# Reading a nanobody interface with a HIT domain protein

The target, a HIT domain-containing protein or one domain of it: MECIFCNIIKGKQESFKVWENRDFILLLVPQPINPGHVILITKKHVDYVFDLKDPLYNEMFRMAKKVSLILKRITKAKRIGLAIEGFGVRHVHIHLVPVNKGNELNPLRAKKILEDKLQKMQTKFFQEFQRLK

The starting binder, a nanobody: EVQLVESGGGVVQPGGSLRLSCAASGFNVSLYNMSWVRQAPGKGPEWVSSINRILGITMYADSVKGRFTISRDNSKNTLYLQMNSLRPEDTALYYCAKDDDDDGRLERSSQGTLVTVSS

This is the structural model for those sequences.
């Protein structure tokens, strides 16, 4: 079975992309835990996050911090929650989730949002994340 | 307790259509990778289609692409397989599977629903 993240990176699969650079792609999640939930994905296909080698491993966390600063500002959330699990897709990704109180960082809270609302959010996020290098 | 109940199977002529249902209880189908798997008489299980929980992307075995459509209805907690342009080789016991995020494990937890395509 082909990797859905690899297909997105190759342009073979549509997604709600909001930013990318040489090593990473940032996607808006269609079934978010909270509005503004994004995933930061390595372009290199590695199954398990702790199998990543430096400098990519360190760069991933540095990029997650940069993404979280922008995300916190544009969503006005009190915090950005970070989670890495890896069982939904076997390709390294970091969940970055706007949160405002305890126990919100919970995948069981995820709910699908309407596509037109998601597209409007994608447009806004795409503009906001253009300053990210 | 996790339960999956399949229905909608039957006997159809080649070229016909069926819609299979998989009613779930004990969990929310939208929060897991969900799959359809079939097993023809005398053969091993064959993956048919999946829907991914993170992005909602659907995937299909090459043998069914363009003919089958996986979908789900979150309000009914139900997974569907719309099967069009059925062929005799689609004859099999069909069952749905919840992927507990252990990649080696698409175990049948239910009896499935039998689809027979014959003249």
């Amino acid at each position: 079975m082909e990797c859905i993240f690899c297909n997105i990176i190759k342009g073979k699969q549509e997604s709600f992309k909001v930013w990318e650079n040489r090593d990473f792609i940032l996607l808006l999640v269609p079934q978010p835990i909270n509005p503004g939930h994004v995933i930061l994905i390595t372009k290199k296909h590695v199954d398990y996050v702790f199998d990543l080698k430096d400098p990519l491993y360190n760069e991933m966390f540095r990029m997650a911090k940069k993404v979280s600063l922008i995300l916190k500002r544009i969503t006005k959330a009190k915090r950005i929650g970070l989670a890495i699990e890896g069982f939904g897709v076997r390709h390294v990704h970091i969940h970055l989730v706007p949160v405002n109180k305890g126990n919100e960082l919970n995948p069981l809270r995820a709910k699908k949002i309407l596509e037109d609302k998601l597209q409007k959010m994608q447009t806004k996020f795409f503009q906001e994340f253009q300053r990210l290098k | 307790e996790v339960q999956l109940v399949e229905s909608g199977g039957g006997v159809v002529q080649p070229g016909g259509s069926l819609r299979l249902s998989c009613a779930a209880s004990g969990f929310n189908v939208s929060l897991y990778n969900m799959s359809w798997v079939r097993q023809a008489p005398g053969k091993g299980p064959e993956w048919v289609s999946s829907i991914n929980r993170i992005l909602g992307i659907t995937m299909y075995a090459d043998s069914v692409k363009g003919r089958f459509t996986i979908s789900r209805d979150n309000s009914k907690n139900t997974l569907y397989l719309q099967m069009n342009s059925l062929r005799p080789e689609d004859t099999a016991l069909y069952y749905c599977a919840k992927d507990d995020d252990d990649d080696g494990r698409l175990e049948r937890s239910s009896q499935g629903t039998l689809v027979t395509v014959s003249s």

The site offers hydrophobic side chains such as target Ile4, Phe5 and Leu108, an acidic Glu85, and a loop running from Phe87 to Arg90. Numbering is sequential along each chain and follows no antibody scheme.

All structures and outcomes here are computed, and none is confirmed by experiment. Each trial makes one substitution in the reference, the best design so far.

## Trial 1: I54K

Q: Binder Ile54 rests against target Gly88, Val89 and His93. Could I54K strengthen binding?

A: No, predicted binding falls sharply. The variant has no reliable pose, but burying a charge where a hydrophobic side chain sat is probably costly.

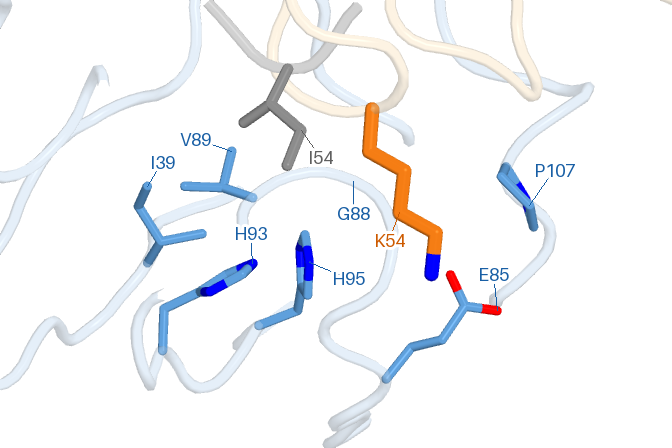
I54K, with the old side chain gray, the new one orange, and target residues including Gly88, Val89 and His93 blue. These views use one predicted model apiece and draw its polar contacts as dashes; the discussion ignores those that don't recur across predictions.

## Trial 2: D103L

Q: Binder Asp103 only grazes target Arg90. What does D103L do to affinity?

A: Predicted affinity holds steady, and the reference stays. Leucine finds no lasting contact, which suggests this side chain contributes little in the starting design.

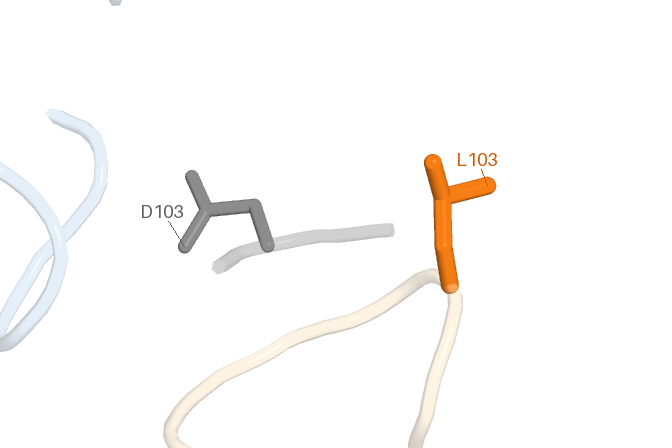
D103L, with the old binder overlaid on the new pose and no target residue near enough to draw.

## Trial 3: D102G

Q: Binder Asp102 has no consistent partner on the target. Should D102G bind worse than the reference?

A: No, it is predicted to bind better and becomes the reference. Gly102 brushes target Phe87 and Arg90, while binder Asp101 gains a backbone hydrogen bond to Arg90. Glycine's flexibility may let the two loops settle together.

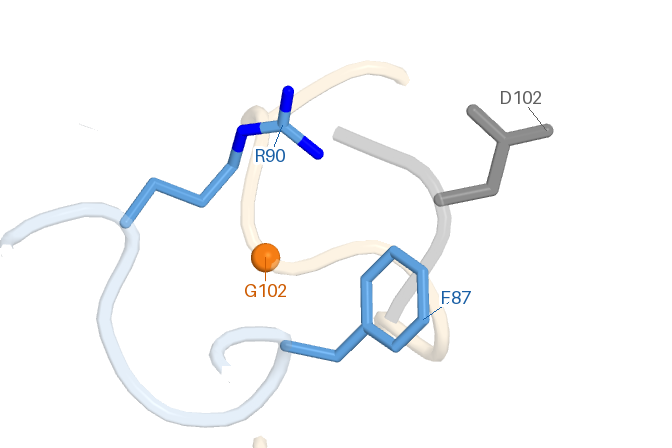
D102G near target Phe87 and Arg90, with the old binder overlaid on the new pose.

## Trial 4: S50D

Q: Binder Ser50 lightly touches target Met1. What is the verdict on S50D?

A: Unfavorable: predicted binding is weaker. Asp50 makes no stable contact, and binder Trp47 loses its packing against Met1. An unpaired charge may disturb this hydrophobic corner.

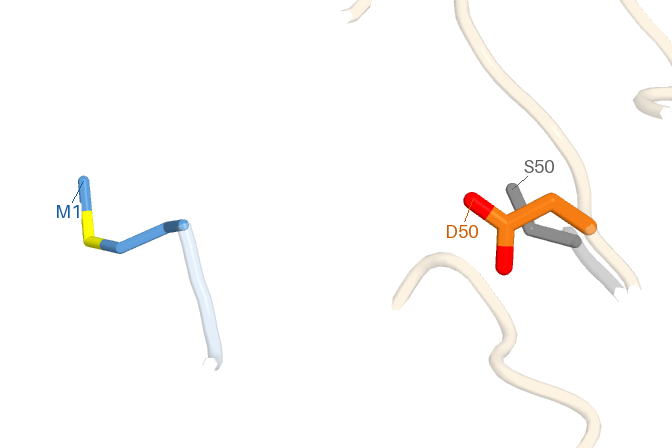
S50D beside target Met1.

## Trial 5: R53N

Q: Binder Arg53 forms a salt bridge with target Glu85. Is R53N positive, negative or neutral for affinity?

A: Negative, by prediction. Asn53 merely skims target Gly88. Binder Leu31, Ile54 and Leu55 gain packing on target Pro107, Val89 and Ile39, respectively, but hydrogen bonds to target Gln31 and Arg90 disappear, as does packing on Glu2. The gains apparently cannot repay these losses and the missing charge.

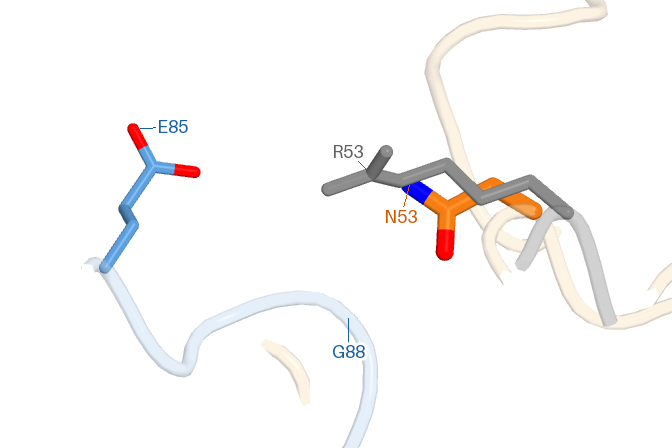
R53N near target Glu85 and Gly88.

## Trial 6: R53L

Q: Suppose R53L puts leucine in place of the binder arginine paired with target Glu85. Which way would binding move?

A: Downward, in the computed comparison. No dependable pose emerges, though a nonpolar side chain is plausibly a poor neighbor for a carboxylate.

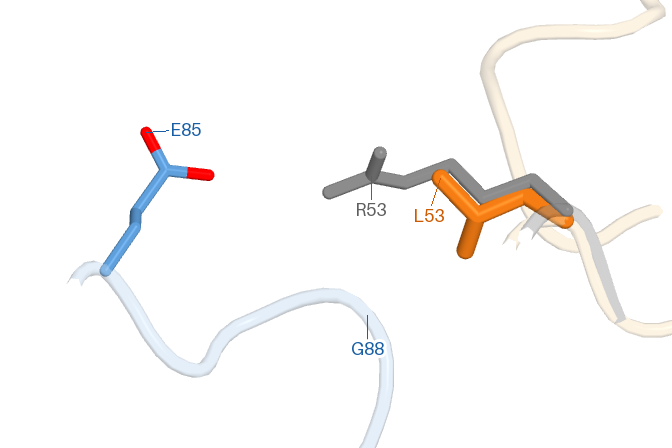
R53L near target Glu85 and Gly88.

## Trial 7: L31W

Q: Binder Leu31 lies against target Leu108 and Ala110. Could L31W improve binding?

A: No, it is expected to reduce binding. Trp31 keeps Leu108 but loses Ala110, and binder Ser30 loses its backbone hydrogen bond to target Gln31. The large ring may displace this stretch of the binder.

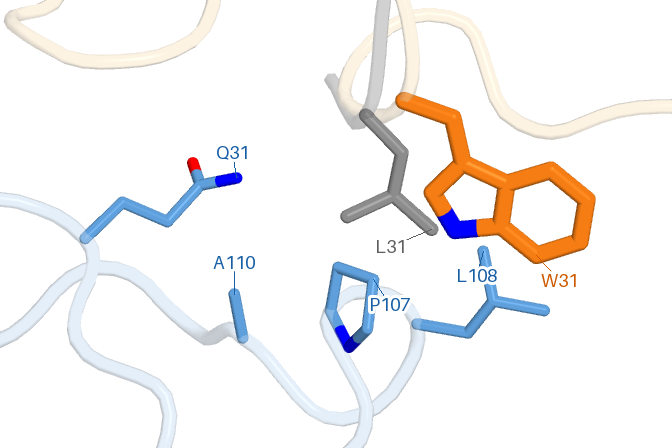
L31W among target Gln31, Pro107, Leu108 and Ala110.

## Trial 8: N52W

Q: Binder Asn52 touches target Ile4 and hydrogen-bonds to the backbone of Gly88. What does N52W do to affinity?

A: It greatly lowers predicted affinity and leaves the pose uncertain. Tryptophan is probably too bulky here and unable to reproduce the small amide's hydrogen-bond geometry.

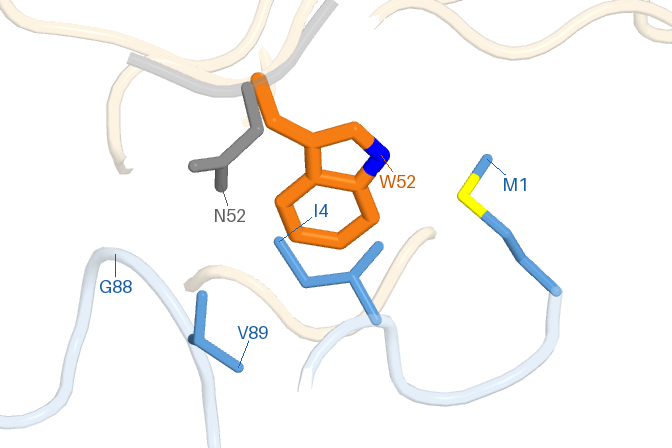
N52W among target Met1, Ile4, Gly88 and Val89.

## Trial 9: I57H

Q: In the current reference, binder Ile57 leans on target Gln13. Should I57H bind less well?

A: Yes, it is predicted to bind far worse. Without a trustworthy pose, we can only infer that a flat, polar ring replaces branched hydrocarbon poorly here.

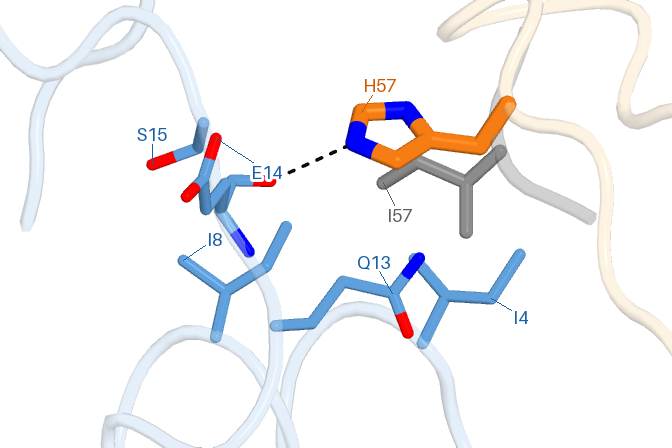
I57H near target Ile4, Ile8, Gln13 and Glu14.

## Trial 10: R53S

Q: R53S replaces binder Arg53, the salt-bridge partner of target Glu85, with serine. What is the verdict?

A: Strongly unfavorable: modelled binding is much weaker, with no convincing pose. Serine has neither arginine's reach nor its charge, and both may matter.

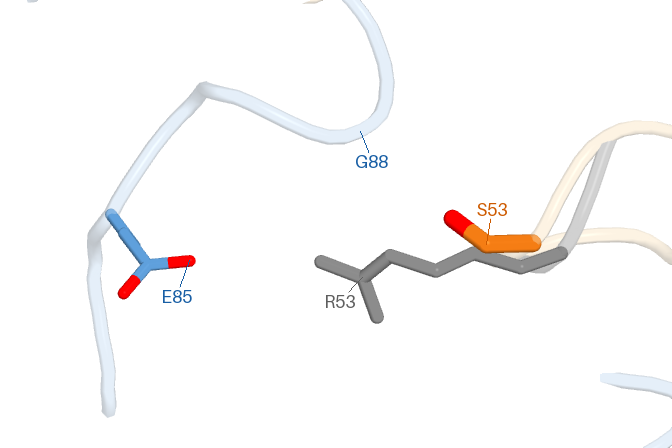
R53S near target Glu85 and Gly88.

## Trial 11: M59Q

Q: Binder Met59 sits against target Glu2 and Ile4. Would you rate M59Q positive, negative or neutral?

A: Positive, with a large predicted gain, so it joins D102G in the reference. Gln59 retains the Ile4 contact and hydrogen-bonds to the backbone of Glu2. Glutamine has roughly methionine's length, so it likely preserves useful packing while its amide adds a polar anchor.

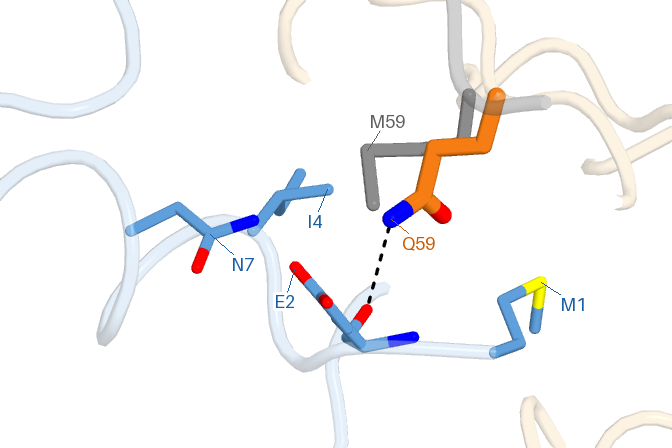
M59Q among target Met1, Glu2, Ile4 and Asn7.

## Trial 12: G56L

Q: Binder Gly56 makes no persistent target contact. If the reference acquires G56L, where does binding go?

A: Upward, by prediction, and the substitution is carried forward. Leu56 nestles against target Pro30, Gln31 and Lys112. It probably fills unused space, since proline's ring and the carbon stems of glutamine and lysine all offer nonpolar surface.

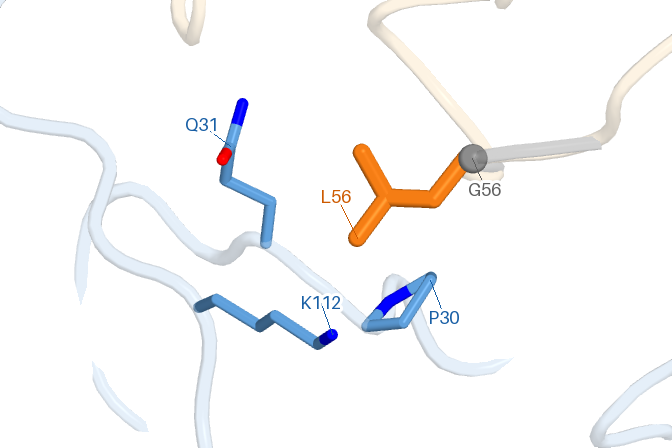
G56L beside target Pro30, Gln31 and Lys112.

## Trial 13: I57L

Q: Binder Ile57 now contacts both Ile4 and Gln13 of the target. Could I57L tighten binding?

A: No, predicted binding weakens. Leu57 holds on to Gln13 but loses Ile4. These side chains are isomers, so the position of the branch seems to matter beyond hydrophobicity alone.

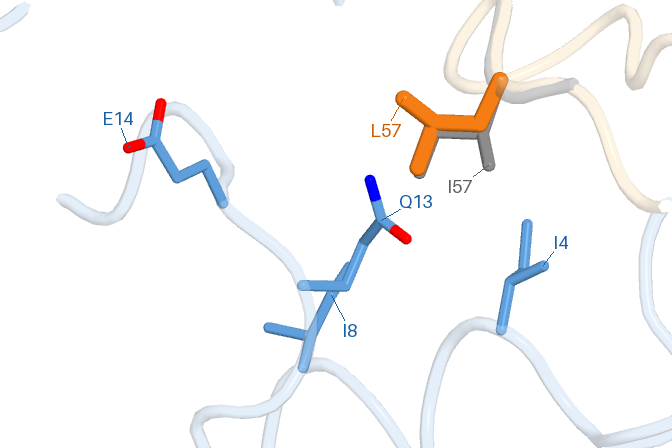
I57L near target Ile4, Ile8, Gln13 and Glu14.

## Trial 14: I57P

Q: I57P replaces the same binder isoleucine, which lies against target Ile4 and Gln13. What happens to affinity?

A: Computed affinity drops steeply, and the binder cannot be placed with confidence. Proline restricts the backbone and removes its amide hydrogen, so it may distort the loop as well as sacrifice isoleucine's fit.

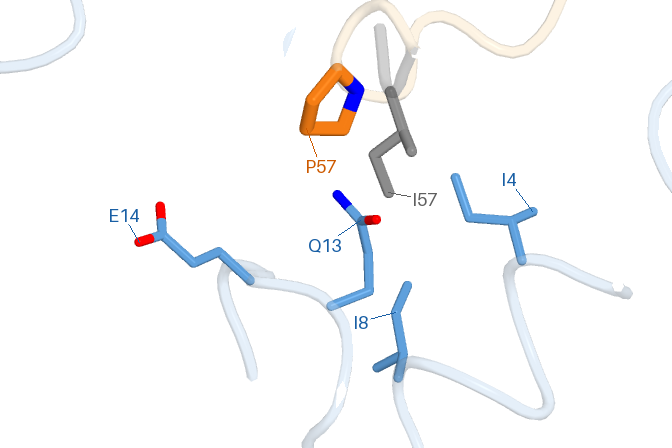
I57P near target Ile4, Ile8, Gln13 and Glu14.

## Trial 15: L56Y

Q: Binder Leu56 meets target Pro30, Gln31 and Lys112. Should L56Y bind worse than the reference?

A: Yes, weaker binding is expected. Tyr56 keeps only Lys112, and a backbone-to-backbone hydrogen bond that the reference now makes between binder Gly102 and target Phe87 disappears. The aromatic ring may shift how the whole binder sits.

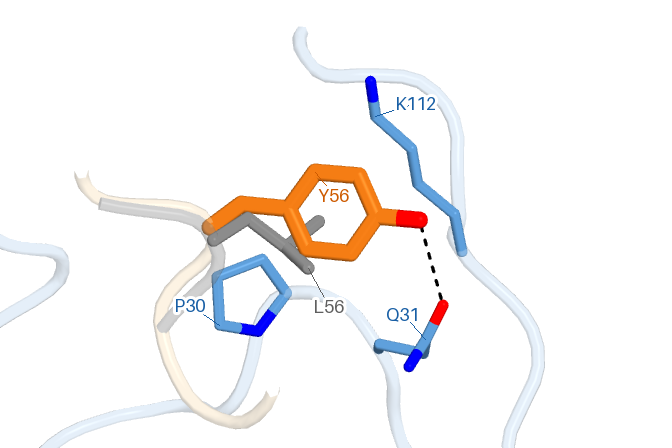
L56Y beside target Pro30, Gln31 and Lys112.

## Trial 16: L56W

Q: L56W puts tryptophan where binder Leu56 touches target Pro30, Gln31 and Lys112. What is the verdict?

A: Unfavorable: predicted binding is far weaker. Trp56 touches the same residues, but binder Gly102 again loses its bond to target Phe87. Excess bulk is a plausible cause, although the contacts do not explain why the penalty exceeds tyrosine's.

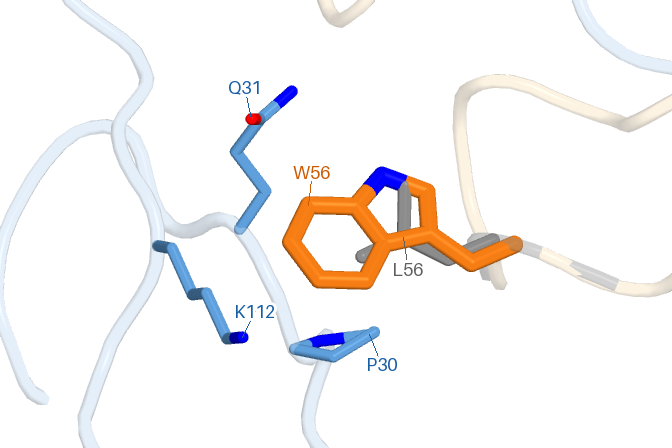
L56W beside target Pro30, Gln31 and Lys112.

## Trial 17: I54H

Q: Binder Ile54 presses against target Gly88 and Val89. Is I54H positive, negative or neutral for affinity?

A: Negative, as modelled. His54 contacts target His95 instead, and binder Leu55 loses touch with target Ile4. As with lysine, a more polar side chain seems ill suited to this spot.

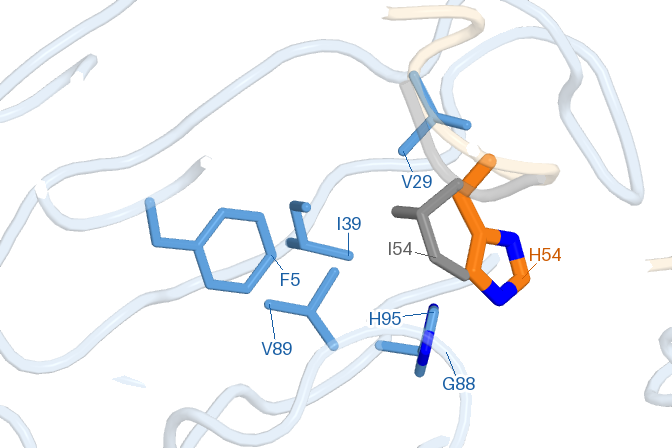
I54H among target residues including Gly88, Val89 and His95.

## Trial 18: R53K

Q: Binder Arg53 still pairs with target Glu85. If the reference acquires R53K, which way does binding move?

A: Predicted binding stays about level, and arginine is retained. Lys53 makes a backbone hydrogen bond to target Gln31 but no salt bridge. Since asparagine, leucine and serine all fare worse, a long, positive side chain may matter more than that particular pairing.

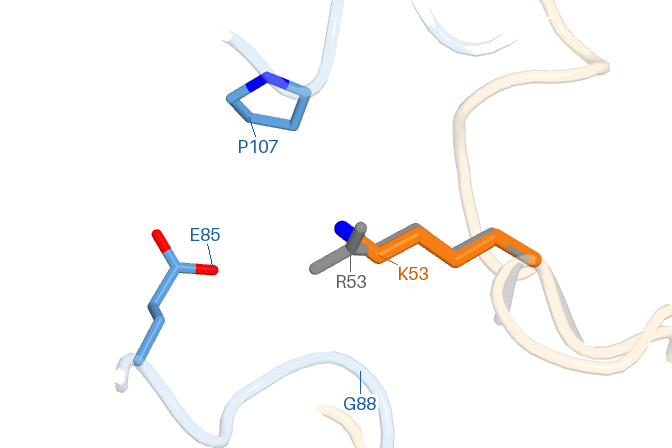
R53K near target Glu85, Gly88 and Pro107.

## The best design

The best design of the series combines D102G, M59Q and G56L. It is predicted to bind far better than the start, and its interface is modelled with confidence.

Its sequence: EVQLVESGGGVVQPGGSLRLSCAASGFNVSLYNMSWVRQAPGKGPEWVSSINRILLITQYADSVKGRFTISRDNSKNTLYLQMNSLRPEDTALYYCAKDDDGDGRLERSSQGTLVTVSS

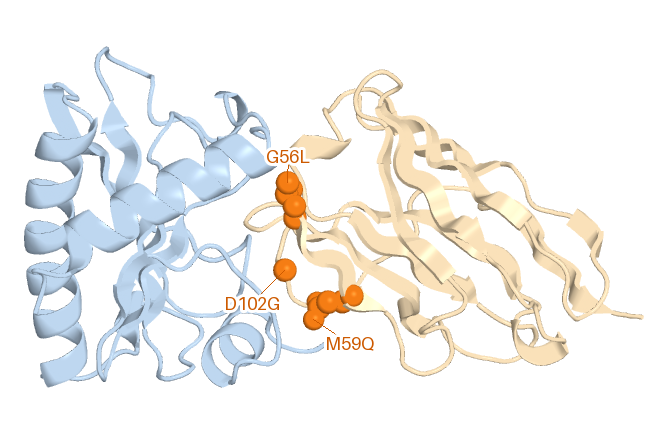
The final complex, with the target pale blue, the binder pale orange, and the side chains that differ from the start as orange spheres.

## What this target wants from a binder

The predictions favor a closely fitted stretch from binder position 52 to 59. Asn52 supplies a small amide that, along with binder Asn33, hydrogen-bonds to the backbone of target Gly88. Position 53 prefers arginine or lysine near target Glu85. Aliphatic side chains follow: Ile54 against target Gly88 and Val89, Leu56 against Pro30, Gln31 and Lys112, and Ile57 against Ile4 and Gln13. Binder Leu55, never varied here, covers target Ile4, Phe5 and Leu27.

The predictions also favor engaging the target's backbone, with binder Gln59 reaching Glu2 and Gly102 reaching Phe87. At binder position 31, leucine suits target Leu108 and Ala110 better than tryptophan does. Binder Asp103 ends up in a salt bridge with target Arg90, so its early tolerance of leucine may no longer hold.

The computed results argue against large aromatics at binder positions 31, 52 and 56, aspartate at 50, shorter neutral residues at 53, and polar or charged residues at 54. At 57 they favor isoleucine over histidine, proline and even its isomer leucine.